# Varying a two-helix minibinder against a ParA-like nucleotide binding domain

The binder covers a largely helical surface on a CobQ/CobB/MinD/ParA nucleotide binding domain protein from Actinomycetes. Leucines and tyrosines lie among many acidic side chains there, with a lysine-bearing loop alongside.

Target sequence: MDFEERPKVLVPHTEREHSIHRNLRPHVPKSEDDTPIARDLRKAMELRRKVSDLDVPQLTQNHVVAVANQKGGVGKTTTVANVAVALAQRGVKVLVVDSDPQGNASTALGIEHTVGTPSLYEVMAGKKVLQDVAQPCPDEPSLLVVPATVDLAGIEMELADDEERAYYLQLVLDTYLEDHQGTLVLIDCPPSLGLLTLNAFCAARWVLIPVQAEYYALEGISLLTDTVEKIKAGLNPKLDVLAFLVTMFDRRTNLSSQVESDVRSHYPDQTLETTIPRQVTISEAPSWQKTVVSYDKNSQGSLSYQMAGVELLRKLQEKES

Starting binder, 63 residues: KLSENDPLYKAIRKEIVDAFKEVQKALVEASKKLGEEDKKIIFELRKKAVKAYLEAKNALKAK

This is the structural model for those sequences.
Amino acid sequence: MDFEERPKVLVPHTEREHSIHRNLRPHVPKSEDDTPIARDLRKAMELRRKVSDLDVPQLTQNHVVAVANQKGGVGKTTTVANVAVALAQRGVKVLVVDSDPQGNASTALGIEHTVGTPSLYEVMAGKKVLQDVAQPCPDEPSLLVVPATVDLAGIEMELADDEERAYYLQLVLDTYLEDHQGTLVLIDCPPSLGLLTLNAFCAARWVLIPVQAEYYALEGISLLTDTVEKIKAGLNPKLDVLAFLVTMFDRRTNLSSQVESDVRSHYPDQTLETTIPRQVTISEAPSWQKTVVSYDKNSQGSLSYQMAGVELLRKLQEKES
Amino acid sequence: KLSENDPLYKAIRKEIVDAFKEVQKALVEASKKLGEEDKKIIFELRKKAVKAYLEAKNALKAK
């Protein structure tokens, strides 16, 4: 900004300019673009441009991805909802299956899930077919959502004596996907390793693991990857971890950076390059029944989920050949 | 053995999936017409259908 915007009288030799000239000599930024504010603006504009220029691969095969972490509050449901909206907006056929009786993915995607709403429970109980309960997301109607209700918590008891109780979601998805080729399914698993998570793992080819940047992250990852290996050894030989996504990243803390570095060093080929920042708008969006991708499209959180979504899609496309 | 990309594998898989879809539709329709005491019968029939489907799918993979 030059002095043409202000009269010379109104823009005197200010204390700021006076102090800047004397104190900037040793460590003056290499250019005006190197100030803290200028660097933040440049990073934001660069991220918007990267997202604007994304090449979105087309899927020709169905992909079923279970999004799981037994630890609550790691950004699992937020990841499902925002990635689903981001990819659906880009023309990907996406089906979200809300497999958590708390219904948090249904809430975030604006789907009613009160008692009496046709839901995953009715499909797994054999009372309805999946296409009759799937609903368009209000913010992106091409995105279909199978909602969860509290009734879903009862499915474990209803199937307790069934030898094949782990395979009901697989069967449900098999019948749907036969007529809906090229679909990405994202299953929002509950924060437990019970029957609903087991059903998700037996239906999925891939597991996506959101990892909060906090203490004990690697210990929690080891427990979950051991569970995936046990399922792979018996119930679903095709199951494997596709990716880890570091969430709630705060670059201002050494802890976040250390956790990210630890995850990348242990899983260099499976850790997404994109991280999801800790932002209040991401955590607040579900209270408005929205995703940050639809609510605040150009925020860092939204742009990061859009990048993560396309990065995930590229990994899936590589598995098609 | 047939690969999953083989047109014959895909055709057989489609027939297995379509047969199960018809059984599911029939069980859904039956459940709308039956009372509480008859729901146990529907539940048992569904268990049998699920088991038969999984056996057919596994037999296809074993080829």

Every structure and outcome here reflects a computed view of the interface, and none is a laboratory measurement. Each mutant is made from the running best, initially the starting design, and compared with it. Changes always refer to binder residues.

## 1. Y53L

Note on Y53L: predicted binding goes down. Y53, on helix 2, rests against target L171 and hydrogen-bonds to target D174. The mutant cannot be placed reliably, but leucine lacks a hydroxyl, so losing that bond is a plausible cause.

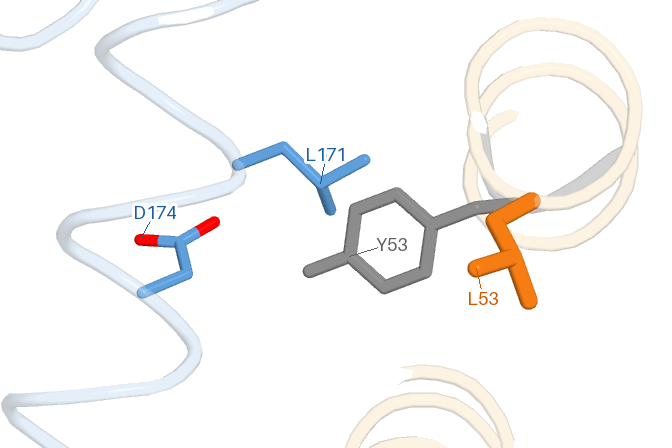
Y53L beside target L171 and D174, with the old side chain gray, the new one orange and target residues blue. Dashes in these pictures mark polar contacts in a single prediction; the text goes by what most predictions agree on, which may be fewer bonds.

## 2. V17Y/K21H/Q24N/K57S

The predicted effect of V17Y/K21H/Q24N/K57S is greatly reduced target engagement. In the running best, V17 lies against target T175 and E178, Q24 grazes T175, and K21 and K57 form salt bridges with target D179 and D174, respectively. No dependable pose emerges. Lost charge pairing and crowding at position 17 could both contribute.

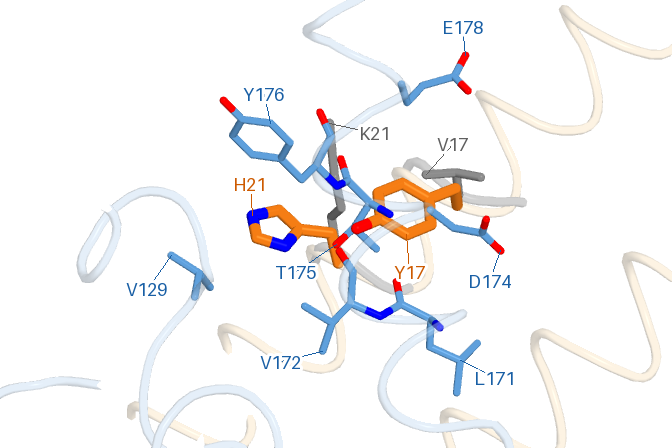
V17Y and K21H, overlaid on the earlier pose, near target T175, Y176 and E178.

## 3. Y53H

Once Y53H is introduced, the modelled interaction weakens. The binder's placement is uncertain. Histidine is aromatic and can hydrogen-bond, but it may be too short to reach target D174 while covering L171 as tyrosine does.

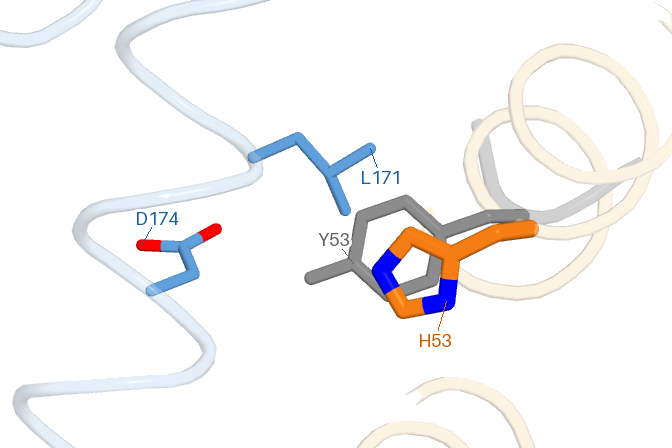
Y53H beside target L171 and D174.

## 4. K47R

With K47R, predicted affinity stays about where it is. On helix 2, arginine keeps lysine's packing against target D162 and adds a salt bridge to it. That pairing brings no clear benefit, perhaps because water competes for the charges, and K47 stays.

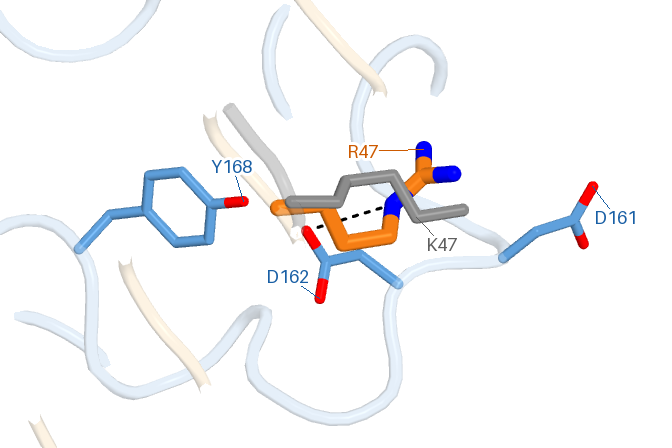
K47R near target D161, D162 and Y168.

## 5. V28E

Modelling suggests that, upon V28E, the binder retains its affinity. V28, on helix 1, touches target K127. Glutamate also reaches target K128 but approaches the negative charge of D132, so attraction and repulsion may cancel. The change is not kept.

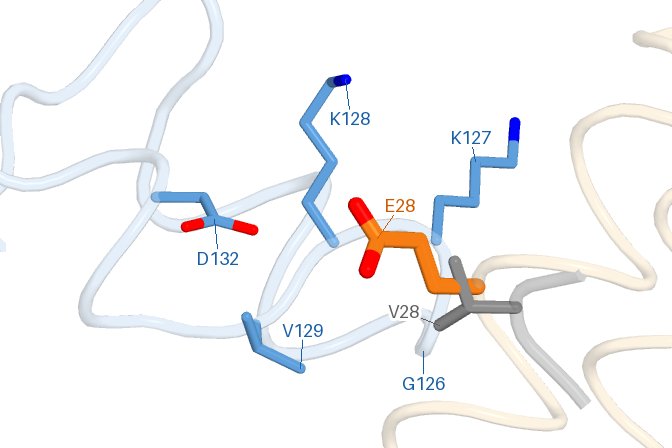
V28E near target K127, K128 and D132.

## 6. R13N/K47N/Y53V/L54Y

Note on R13N/K47N/Y53V/L54Y: computed binding goes down. The changes remove the groups behind R13's salt bridges to target D174 and E178 and Y53's hydrogen bond, and alter side chains facing target D162, E164 and Y167. The resulting pose is unreliable, and no single change can be blamed.

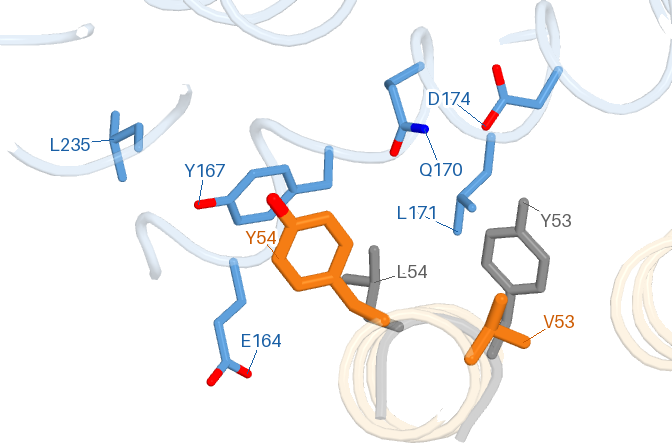
L54Y and Y53V near target E164, Y167, L171 and D174.

## 7. L54M

The effect of L54M on predicted engagement is a large improvement. Methionine lies against target E164 and Y167, just as leucine does. Nearby, binder V50 gains packing against target Y167 and binder Y53 against D174, while binder Q24 replaces F20 against T175. A flexible, unbranched side chain may let helix 2 settle better, though the contacts hardly explain so large a gain. This becomes the running best.

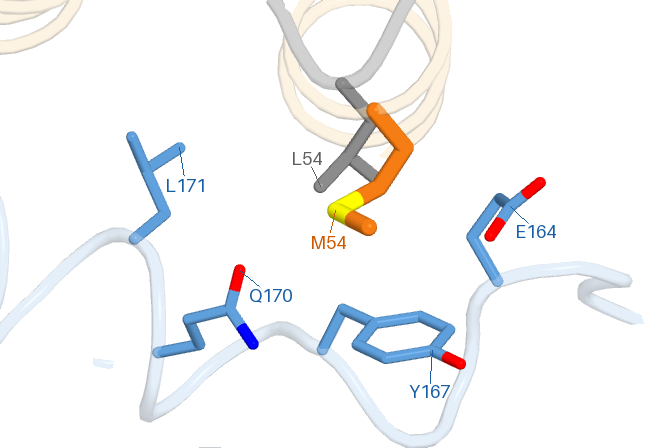
L54M near target E164, Y167, Q170 and L171.

## 8. K14L/F20Y/K21Q/V50A

Once K14L/F20Y/K21Q/V50A is introduced, the predicted interaction weakens sharply. K14 and F20 make only light contact beforehand, whereas K21 pairs with target D179 and V50 sits against target Y167 and Y168. Losing that charge and bulk may matter, but there is no trustworthy pose to check.

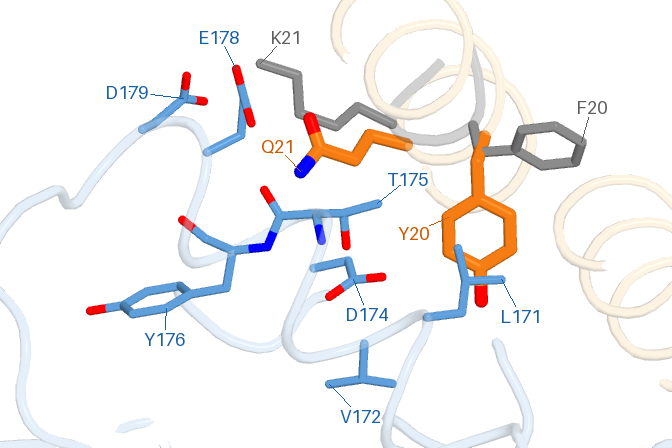
K21Q and F20Y, overlaid on the earlier pose, near target L171, T175 and D179.

## 9. R13V/F20L/Q24K/K39F

With R13V/F20L/Q24K/K39F, affinity is expected to fall steeply. In the running best, R13 pairs with target E178, Q24 hydrogen-bonds to target T175, F20 brushes target L171 and T175, and K39 leans on target K127. The mutant's binding geometry is unresolved, leaving the cause open.

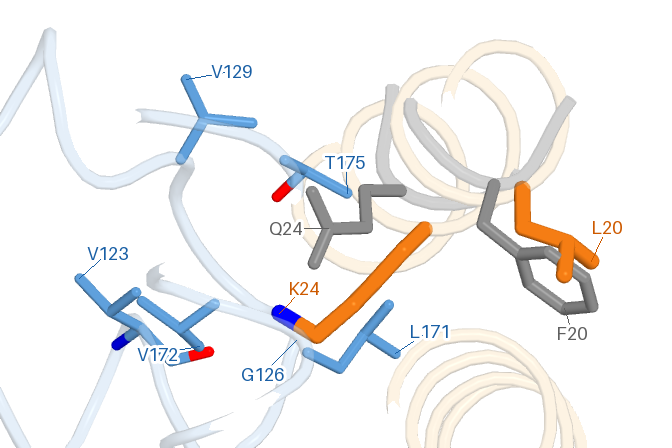
Q24K and F20L, overlaid on the earlier pose, near target V129, L171 and T175.

## 10. F43N/K47F/V50I/M54Q

Modelling suggests that, upon F43N/K47F/V50I/M54Q, the binder loses much of its affinity. All four positions line helix 2's contact face, with F43 covering target A125, I155, E158 and L159. No convincing pose results. Polar replacements for F43 and M54 may cost nonpolar packing, though neither is tested alone.

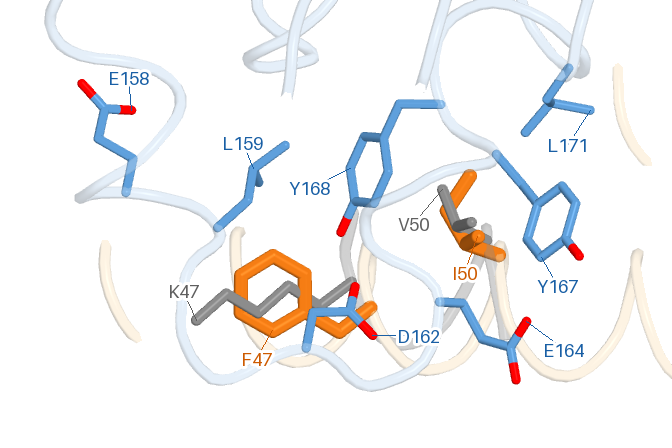
V50I and K47F near target L159, D162, Y167 and Y168.

## 11. S31I

Note on S31I: predicted binding drops. Serine, on helix 1, sits against target K127, whereas isoleucine only skims G126 and K127. Binder Q24 also loses its hydrogen bond to target T175, and binder F43 its packing against E158. The branched side chain may fit this loop poorly and shift the binder.

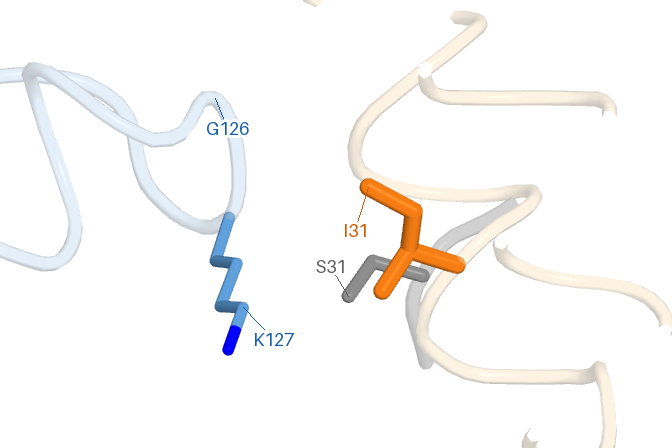
S31I beside target G126 and K127.

## 12. R46F

The computed effect of R46F is greatly improved engagement. R46, on helix 2, hydrogen-bonds to the backbone of target M124 and contacts A125, G126 and Y168. Phenylalanine gives up the bond and packs against these same residues, M124 included, while binder V50 and M54 gain contact with target L171. This fairly nonpolar patch probably suits a ring better than a charge. The mutant becomes the running best, carrying L54M along.

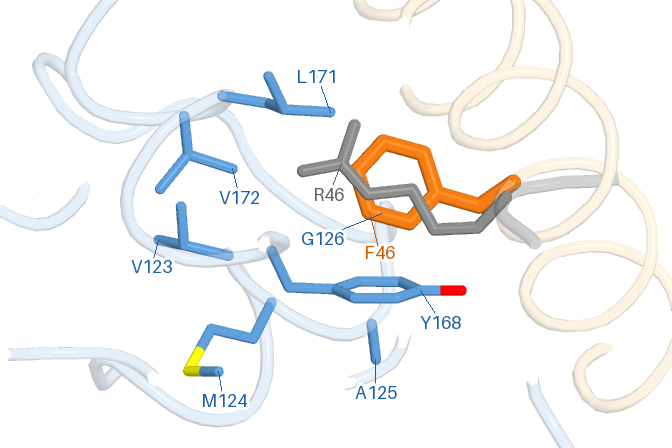
R46F near target M124, A125, G126 and Y168.

## 13. I42N/F43R/F46R/Y53L

Once I42N/F43R/F46R/Y53L is introduced, the modelled interaction weakens greatly. Neither N42 nor R43 holds a stable contact, so F43's packing disappears. R46 bonds to the backbone of target M124 and A125, and L53 keeps target L171 but loses the bond to D174. The earlier single changes at 46 and 53 suggest that both contribute to the decline.

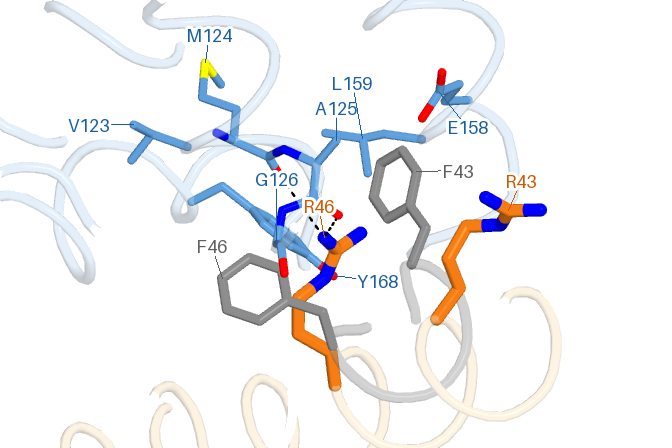
F46R and F43R near target M124, A125, L159 and Y168.

## 14. R13F/S31N/K32D/L34A

With R13F/S31N/K32D/L34A, affinity is expected to increase. On helix 1, F13 packs against target D174 in place of arginine's salt bridges to D174 and E178. N31 and D32 lightly touch the target's K127 loop, and A34, in the binder's loop, makes no lasting contact. Elsewhere, binder K14 gains packing against target E178, and binder Q24 moves from T175 to V129. No one change can be credited, and all four enter the running best.

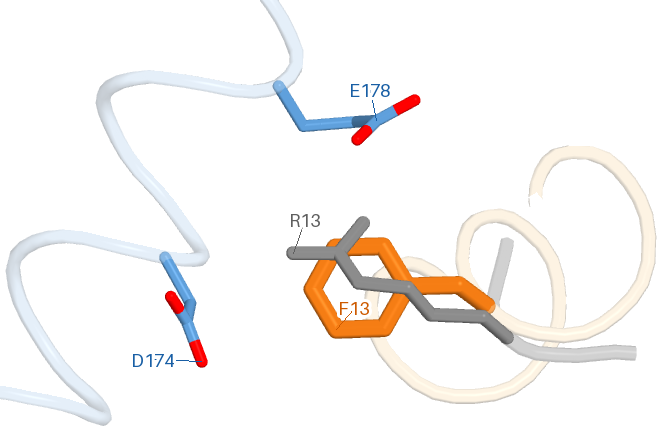
R13F beside target D174 and E178.

## 15. M54F

Modelling suggests that, upon M54F, the binder keeps about the same affinity. The ring retains target E164 and Y167 and also contacts Q170 and L171, while binder K51 loses packing against E164. The site appears to accept the bulk without rewarding it, and M54 stays.

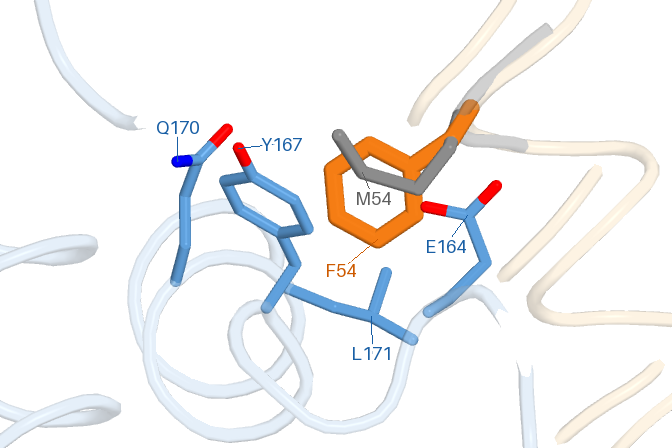
M54F near target E164, Y167, Q170 and L171.

## 16. M54G

Note on M54G: predicted binding goes down. Glycine has no side chain to lay against target E164 and Y167, and those contacts vanish. It may also loosen helix 2. The running best is unchanged.

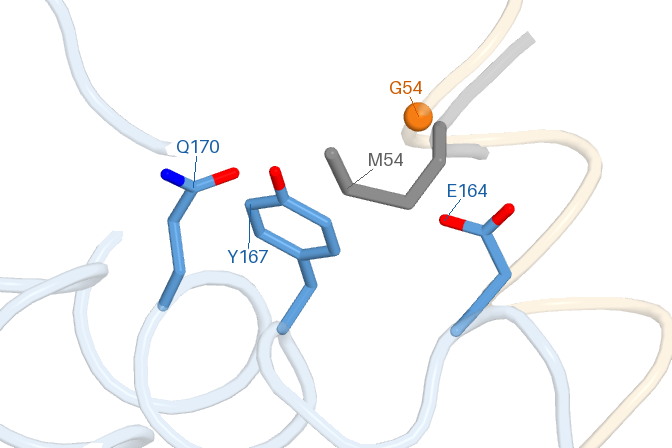
M54G near target E164, Y167 and Q170.

## What the predictions favor

The best design overall is mutant 14, carrying R13F/S31N/K32D/L34A/R46F/L54M. It is predicted to bind far better than the start, with a confidently modelled interface.

Final sequence: KLSENDPLYKAIFKEIVDAFKEVQKALVEANDKAGEEDKKIIFELFKKAVKAYMEAKNALKAK

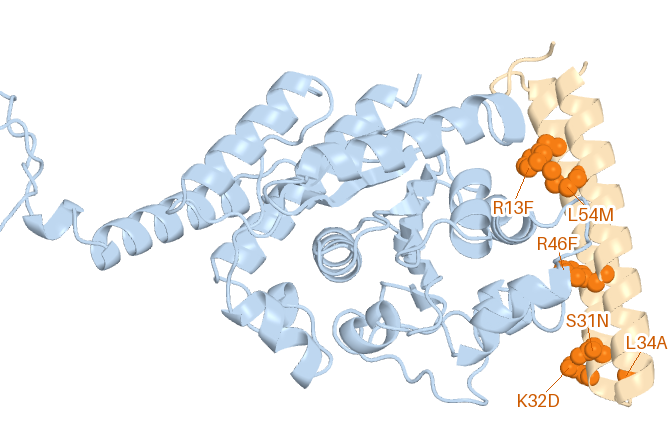
The final complex, with the target pale blue, the binder pale orange and side chains that differ from the start as orange spheres.

The clearest preferences lie on binder helix 2. The predictions favor phenylalanine at 46 against target A125, G126 and Y168, methionine or phenylalanine at 54 against E164 and Y167, and tyrosine at 53 to span L171 and D174. Binder F43 and V50 extend this nonpolar face, as do V17 and F20 on helix 1, although these are varied only in groups.

Around that core, binder K21, K51 and K57 pair with target D179, E163 and D174, respectively. Salt bridges are not automatically gains: adding one at 47 makes little difference, and those at 13 are lost in an improved design. The predictions argue against leucine or histidine at 53, glycine at 54, isoleucine at 31 and a return to arginine at 46, and against replacing several of the core's side chains at once.